# Mutating a helical minibinder against a DUF2442 protein

The binder covered a mixed surface on a bacterial DUF2442 domain-containing protein: an aromatic N-terminal segment, an exposed phenylalanine, an acidic loop and a helix near the C-terminus.

Target sequence: MYWDVKTVKPLPDFRIYVEIEDGRKGIFDLKPYLDHGVFRELRDVHYFNRVGIVFGAITWPNEQDIAPETLLSEMLPVESTTPNPAPRCPPVMLTAEIVSARSSPAS

Starting minibinder, 89 residues: GPPPTPEELRRIFDKRKRDIEKVMEAFREYLRDPGREPLTPEEKQLMIFAIRAMRRMLKAVRGRPELYREMLELLREFLEVYNEAMRSQ

Predicted complex (target, then binder):
């Protein structure tokens, strides 16, 4: 949707840089969530850095996702030019690619 | 930015619906394979994320009855595939 995440990049101190498809940019701080259920796993920095995007939502591999409404209401807006060159977010496998690769018996 | 026009919303909706339909069809093909291996945790998670995405879309389109009905039908179909896949594990 127009609130879909276009880009996500992990930042130090359990924050993420986010660009929305409609052009909004911001920084979302995960620290308030690190003591809640499945989000406790994000306290491992190597795991935190595996953030990606599935169906327009920020996700981590083990069922963590951020509701778009929460993202938009809580992220802190940044200027349109961000001085911090974040590393390219590793591509999350496209949904069809994951299942298609498994479905092929010759693979 | 500004909210999408009704036509923009339809195009965005259709793209998401197509992406979910591709996932659903891939899992249907998986279920047709008698030599299939159990699903990986990543594949199970993908179905969970698809269900969550459809629920979010239902909220987003609740003022558009045609879109709401289309997504509700897709969710119902997807849940049948999901339940069959989970029973086969």

At the start, binder helices 1 and 2 gathered around target Phe55 and reached Thr95, Val99 and Arg102 on the target's helix. Helix 2 also ran along the target loop from Pro61 to Asp65. All structures and binding effects described here were computed, and none was measured. Each design was compared with the incumbent, the best design up to that point.

## Design 1

Leucine 39 to phenylalanine, in the loop after helix 1, and arginine 52 to leucine, in helix 2, gave a predicted loss. Binder Leu39 had only grazed target Arg102, whereas Arg52 had formed a salt bridge with target Asp65 and a hydrogen bond to the Glu63 backbone. Leucine can make neither bond, but no reliable structure emerged to establish the cause.

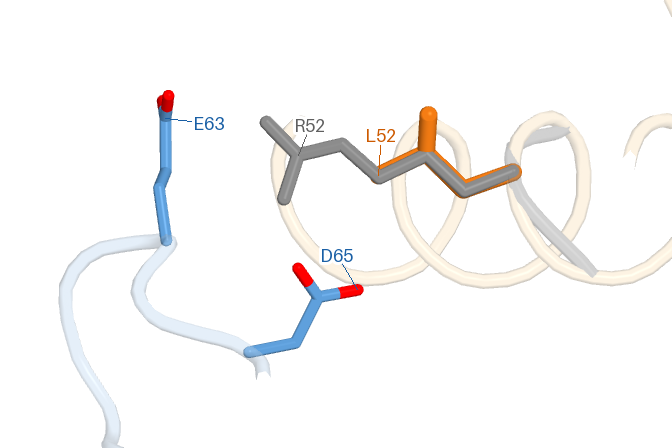
Arginine 52 to leucine, overlaid on the earlier pose, with the old side chain gray, the new one orange and target Glu63 and Asp65 blue. The close-ups each come from a single predicted structure, whose polar contacts are dashed; the text goes by what most predictions agree on, which may be fewer bonds.

## Design 2

With glutamate 43 to proline and alanine 50 to lysine, both in helix 2, the binder was predicted to bind more weakly. Its placement was uncertain. Binder Glu43 had paired with target Arg102, and Ala50 had rested on target Phe55. Proline removes the charge and can distort a helix, while lysine may have crowded the aromatic ring.

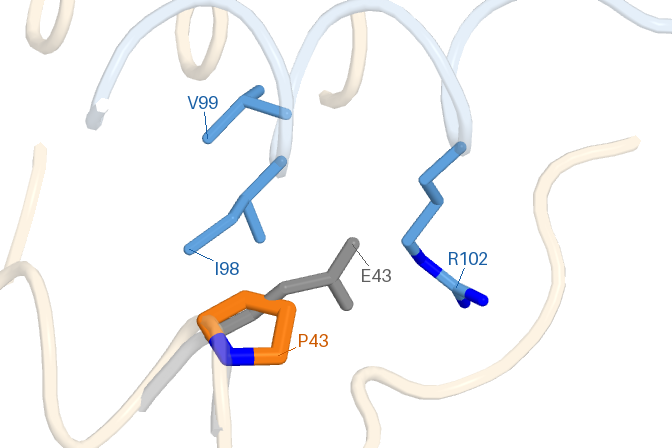
Glutamate 43 to proline, overlaid on the earlier pose beside target Ile98, Val99 and Arg102.

## Design 3

Glutamate 43 to aspartate and arginine 52 to glutamate, both in helix 2, left predicted binding about unchanged and were not kept. The shorter Asp43 still made a salt bridge with target Arg102. Binder Glu52 left the acidic loop and lay against target Met1 in a different pose, so the tie did not show that the original arrangement tolerated a reversed charge.

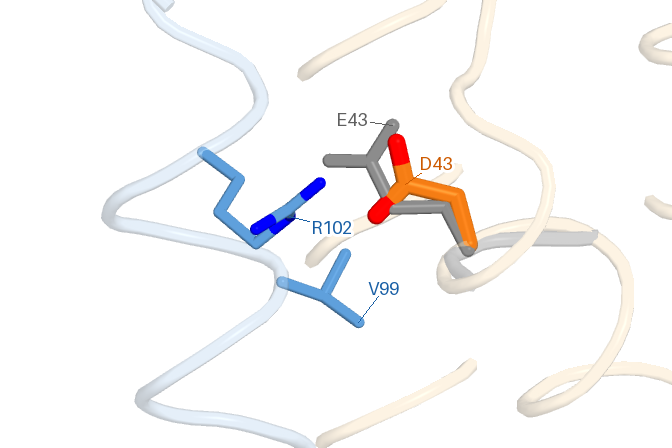
Glutamate 43 to aspartate near target Val99 and Arg102, with the old binder overlaid on the new pose.

## Design 4

Leucine 39 to valine in the loop and alanine 60 to leucine in helix 2 made little predicted difference. Neither new side chain held a consistent contact, although Ala60 had touched target Trp3. Binder Leu9 and Ile12 left target Met1, while packing on target Phe55 and Ile98 grew, perhaps in compensation. The starting design remained the incumbent.

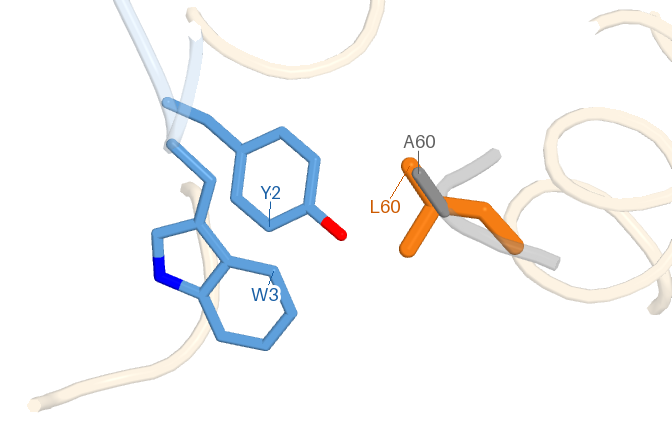
Alanine 60 to leucine beside target Tyr2 and Trp3.

## Design 5

Lysine 22 to histidine in helix 1 and phenylalanine 49 to arginine in helix 2 produced a large predicted gain, and both were carried forward. Binder Phe49 had lain against target Val54, Thr59, Glu63 and Asp65. Arg49 retained much of that packing, reached target Phe55, formed a salt bridge with Asp65 and hydrogen-bonded to the backbone of Trp60, Asn62 and Gln64. A loop offering carbonyls and an acid suits arginine's positive, hydrogen-donating tip.

His22 made no lasting contact, so Arg49 was the likelier cause, though it was not tested alone. The pose also shifted, bringing binder Pro4, Glu8 and Ile12 onto target Trp3.

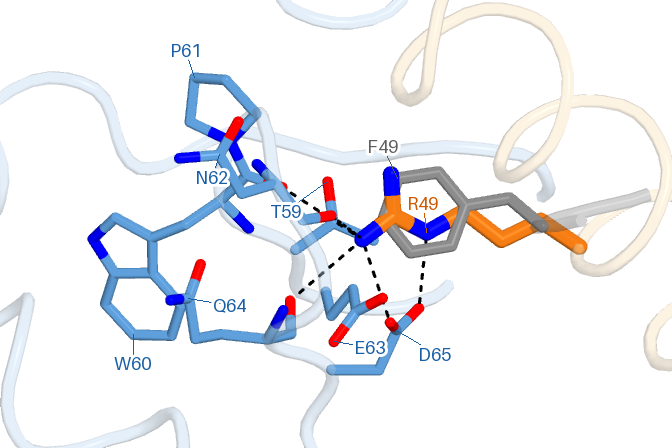
Phenylalanine 49 to arginine beside the target segment from Thr59 to Asp65.

## Design 6

Two helix 1 mutations, arginine 16 to phenylalanine and glutamate 29 to glutamine, were predicted to destabilize the complex severely. No dependable pose was found. Binder Arg16 had paired with target Asp4 and engaged target Phe55 through packing and a backbone hydrogen bond. Since Glu29 had made no regular contact, losing those polar bonds was the more plausible explanation.

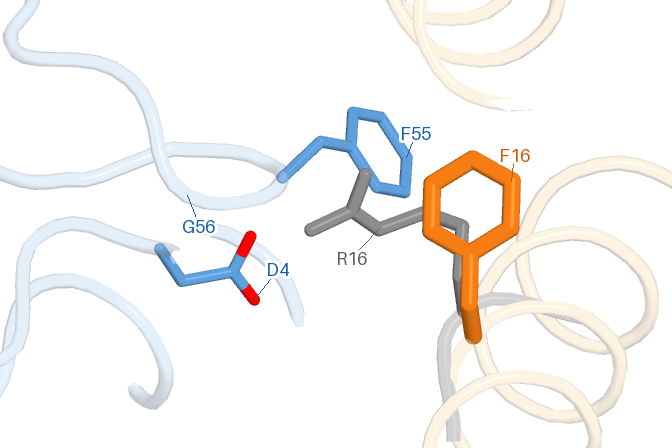
Arginine 16 to phenylalanine, overlaid on the earlier pose near target Asp4, Phe55 and Gly56.

## Design 7

The design carrying glutamate 8 to methionine in helix 1 and leucine 39 to tryptophan in the loop was predicted to bind much more weakly. Binder Glu8 had leaned on target Trp3, and Leu39 had been essentially free of the target. The variant could not be placed reliably, and these contacts did not explain so large a loss.

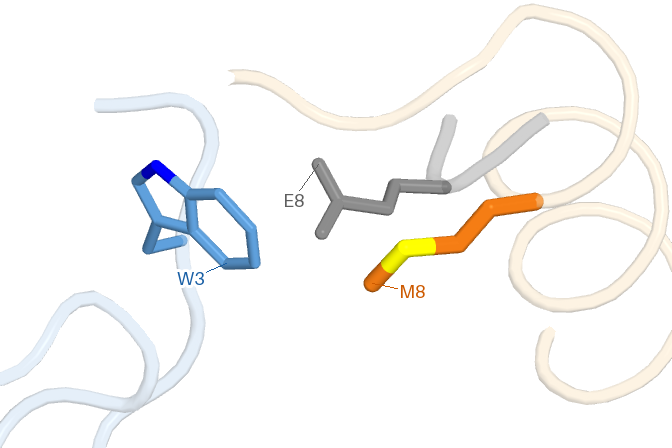
Glutamate 8 to methionine, overlaid on the earlier pose next to target Trp3.

## Design 8

A large predicted loss followed isoleucine 12 to methionine in helix 1 and glutamine 45 to lysine in helix 2. Both residues found new partners: Met12 added target Tyr2 to its Trp3 contact, and Lys45 exchanged packing on target Glu63 for hydrogen bonds to Asn62 and the Pro61 backbone. However, binder Arg49 lost its bonds to target Asn62, Gln64 and Asp65. Lysine, one helical turn away, may have competed with it for the same loop.

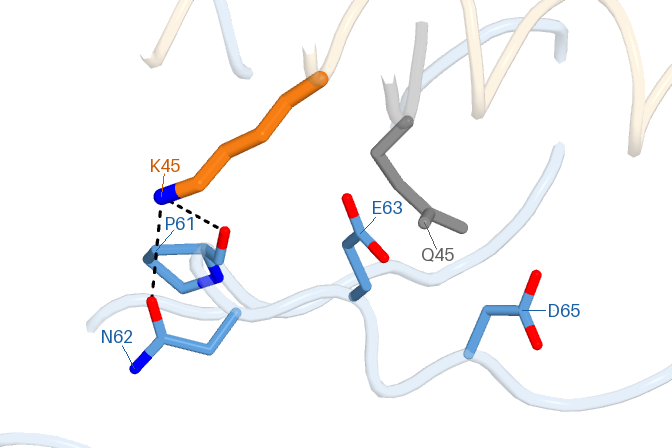
Glutamine 45 to lysine with target Pro61, Asn62, Glu63 and Asp65.

## Design 9

Glycine 1 to asparagine at the N-terminus and alanine 53 to leucine in helix 2 were predicted to destabilize the complex greatly. Binder Gly1 had merely brushed target Asp22 and Arg24, but Ala53 had sat against target Phe55. Leucine may not have fitted there, although the pose was too uncertain to show this.

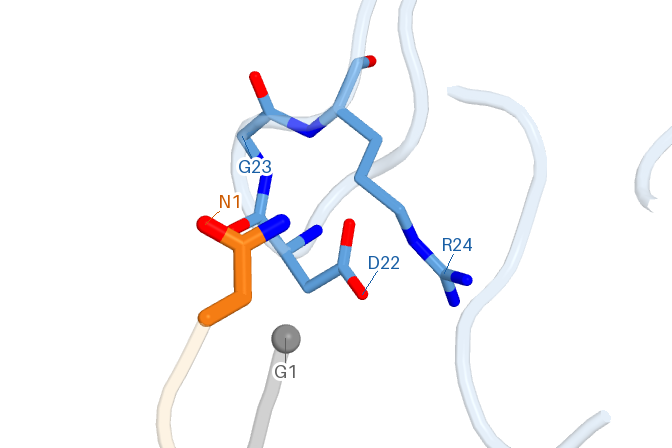
Glycine 1 to asparagine, overlaid on the earlier pose near target Asp22, Gly23 and Arg24.

## Design 10

In helix 2, arginine 56 to isoleucine and alanine 60 to phenylalanine brought a steep predicted loss, with no trustworthy pose. Binder Arg56 had touched target Pro68 and hydrogen-bonded to the Phe55 backbone, while Ala60 had met target Tyr2. Either the removal of a long polar side chain or the addition of a rigid ring could have contributed.

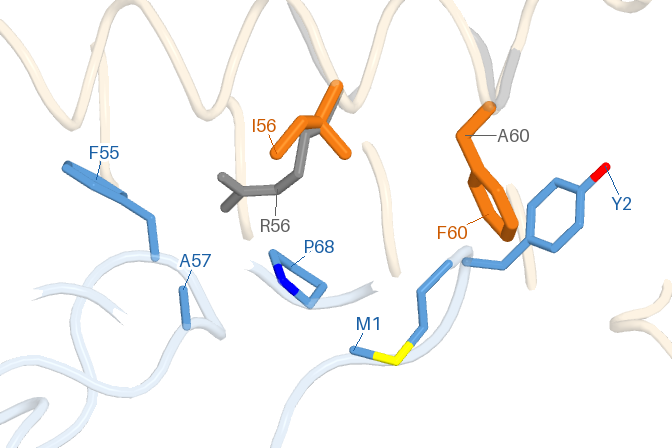
Arginine 56 to isoleucine and alanine 60 to phenylalanine, overlaid on the earlier pose near target Tyr2, Phe55 and Pro68.

## Design 11

After proline 4 to leucine in the N-terminal loop and arginine 16 to aspartate in helix 1, the binder was predicted to bind far more weakly. Its position was unresolved. Binder Pro4 had nestled against target Tyr2 and Trp3, and Asp16 would have put a negative charge near target Asp4. The result agreed with design 6 in suggesting that Arg16 mattered, though neither isolated it.

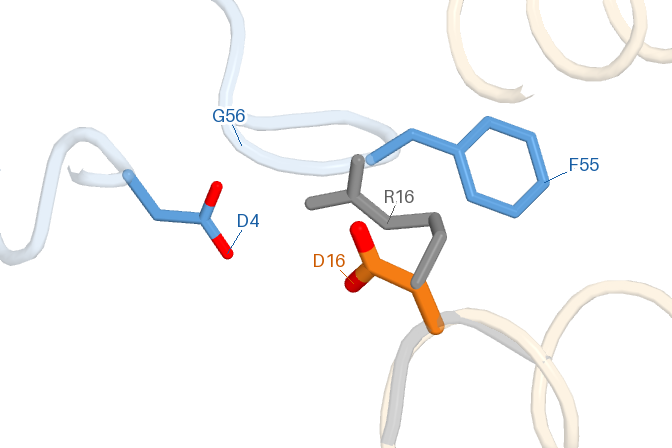
Arginine 16 to aspartate, overlaid on the earlier pose near target Asp4, Phe55 and Gly56.

## Design 12

Alanine 26 to glutamine in helix 1 accompanied glutamate 42 to serine, arginine 49 to glutamine and alanine 50 to methionine in helix 2. The predicted loss was large, and no reliable complex emerged. Glutamine lacks the charge and reach that binder Arg49 had brought to the acidic loop. The replacements for Ala26 and Ala50 might also have crowded target Val99 and Phe55, respectively, while binder Glu42 had been peripheral.

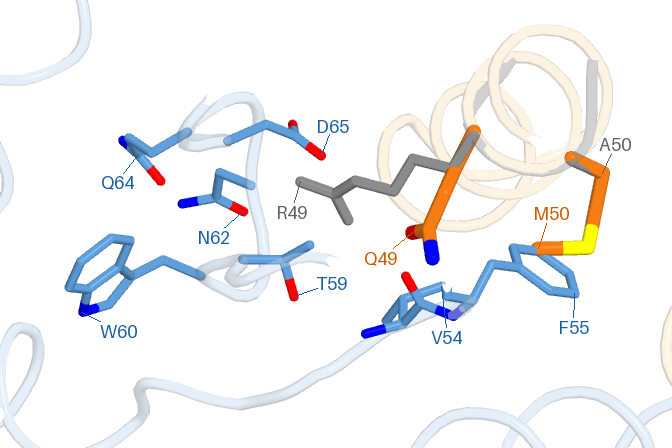
Arginine 49 to glutamine and alanine 50 to methionine, overlaid on the earlier pose near target Phe55, Trp60, Asn62, Gln64 and Asp65.

## Design 13

Proline 3 to glutamate in the N-terminal loop and glutamine 45 to phenylalanine in helix 2 were predicted to stabilize the complex, making this the incumbent. Binder Glu3 settled against target Tyr2, which proline had scarcely reached. Phe45 covered target Asn62 as well as Glu63. Its flat, uncharged ring may have added packing without competing with binder Arg49, but either mutation could have supplied the gain.

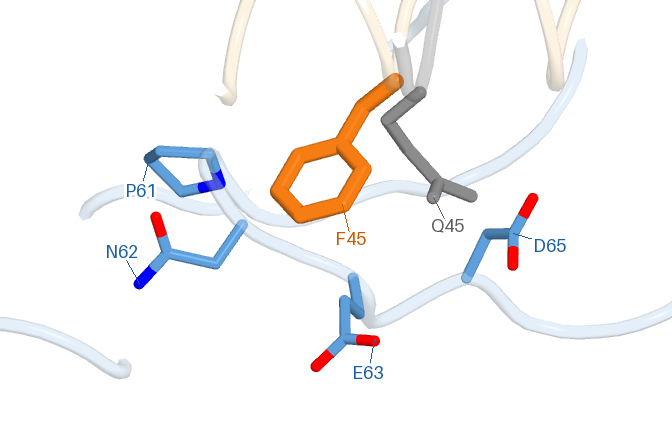
Glutamine 45 to phenylalanine with target Pro61, Asn62, Glu63 and Asp65.

## Design 14

This design combined lysine 15 to arginine in helix 1, proline 38 to lysine and arginine 62 to alanine in loops, and valine 81 to isoleucine in helix 3. It was predicted to bind more tightly, and all four mutations were kept.

Binder Lys15 had lacked a stable partner, whereas Arg15 formed salt bridges with target Asp4 and Glu21. Arginine's broad charged group can span neighboring acids, a plausible but unisolated source of the gain. Lys38 preserved a backbone hydrogen bond to target Arg102, and binder Ala62 and Ile81 stayed off the interface. Binder Arg56 lost its hydrogen bond to target Phe55.

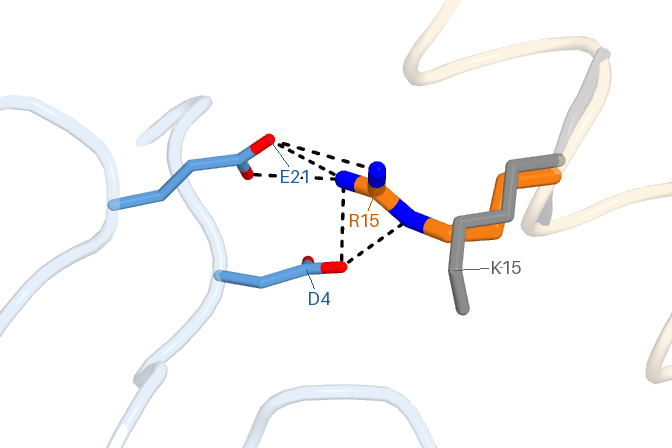
Lysine 15 to arginine with target Asp4 and Glu21.

## Design 15

Glutamate 8 to methionine in helix 1 and phenylalanine 45 to leucine in helix 2 led to a large predicted loss. The binder adopted another pose, with residue 8 moving from target Trp3 to Thr59, and residue 45 from target Asn62 and Glu63 to Ala86 and Pro87. Met8 had also appeared in design 7, which cast suspicion on it without clearing Leu45.

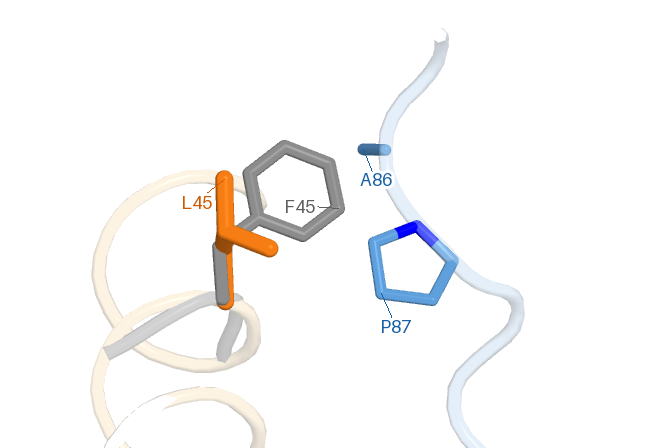
Phenylalanine 45 to leucine near target Ala86 and Pro87, with the old binder overlaid on the new pose.

## Design 16

Glycine 1 to isoleucine at the N-terminus and alanine 60 to glycine in helix 2 were predicted to destabilize the complex markedly. Ile1 gained packing on target Arg24, but Gly60 gave up target Tyr2. As the pose shifted, binder Pro2, Glu8 and Ile12 lost their interactions with target Trp3, which probably outweighed the new contact.

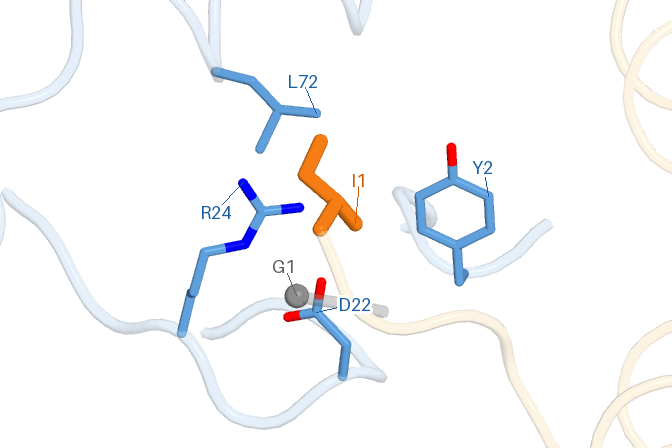
Glycine 1 to isoleucine among target Tyr2, Asp22, Arg24 and Leu72.

## Design 17

With glutamate 37 to tyrosine in the loop and arginine 56 to isoleucine in helix 2, the binder was predicted to bind much more weakly. Tyr37 lay against target Arg102 and Ser103 and bonded to the latter's backbone, while Ile56 still touched target Pro68. Binder Val23 and Tyr30, however, lost target Thr95 and Arg102, respectively. Tyrosine may have displaced useful packing, or Ile56, shared with design 10, may have removed a helpful charge.

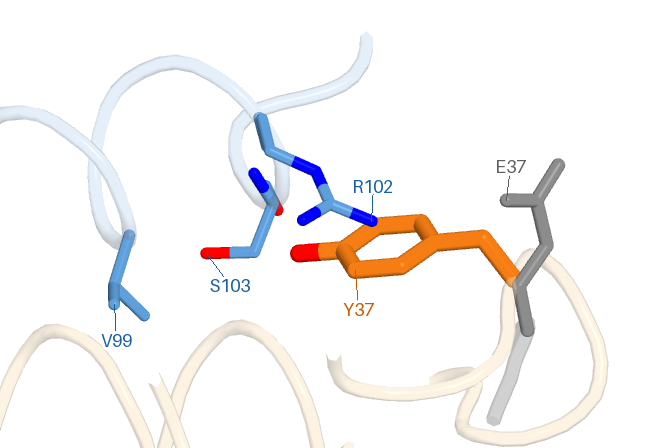
Glutamate 37 to tyrosine beside target Val99, Arg102 and Ser103.

## Design 18

Arginine 15 to lysine in helix 1 and glutamate 43 to tyrosine in helix 2 gave a predicted loss. Lys15 only skimmed target Asp4, losing the salt bridges to it and Glu21, and Tyr43 no longer engaged target Arg102. Binder Val23, Phe27 and Tyr30 also lost packing on the target's helix. The missing charge pairs at either site could have been responsible.

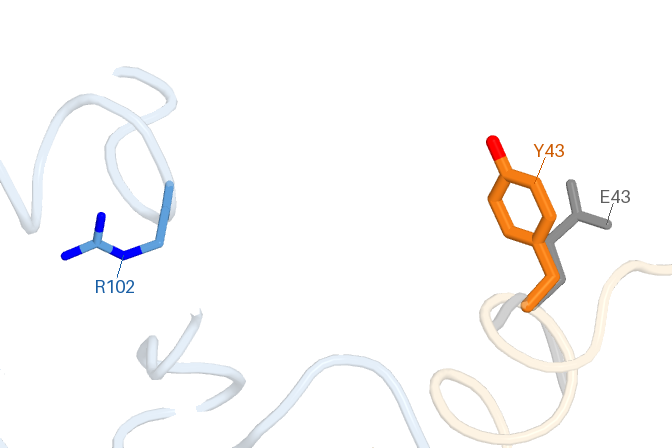
Glutamate 43 to tyrosine near target Arg102.

## The final design and what the target favors

Design 14 was the best overall and was predicted to bind far more tightly than the start. It carried His22 and Arg49 from design 5, Glu3 and Phe45 from design 13, and its own Arg15, Lys38, Ala62 and Ile81.

Final sequence: GPEPTPEELRRIFDRRKRDIEHVMEAFREYLRDPGREKLTPEEKFLMIRAIRAMRRMLKAVAGRPELYREMLELLREFLEIYNEAMRSQ

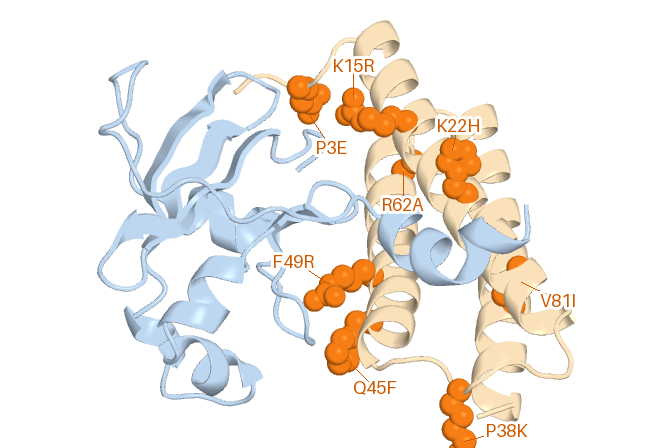
The final complex, with the target pale blue, the binder pale orange and side chains that differ from the start as orange spheres.

Because mutations always came in groups, preferences at single positions remained inferences. The predictions favored arginine facing the target's acids and exposed backbone: binder Arg15 and Arg16 at target Asp4, with Arg15 also reaching Glu21, and binder Arg49 at the backbone of target Trp60, Asn62 and Gln64. In the final complex, binder Arg52 supplied the salt bridge to target Asp65. An acid at binder position 43 complemented target Arg102, and phenylalanine at 45 suited the loop's surface.

They also favored close packing around target Phe55, from binder Ile20, Val23 and Leu46 together with small alanines at 50 and 53. Binder Pro4, Glu8 and Ile12 held target Trp3 at one end, and binder Ala26 and Phe27 covered target Val99 at the other. The predictions argued against bulk at binder positions 50 and 53, lysine at 45, methionine at 8, isoleucine at 56, and new peripheral contacts made at the expense of established ones.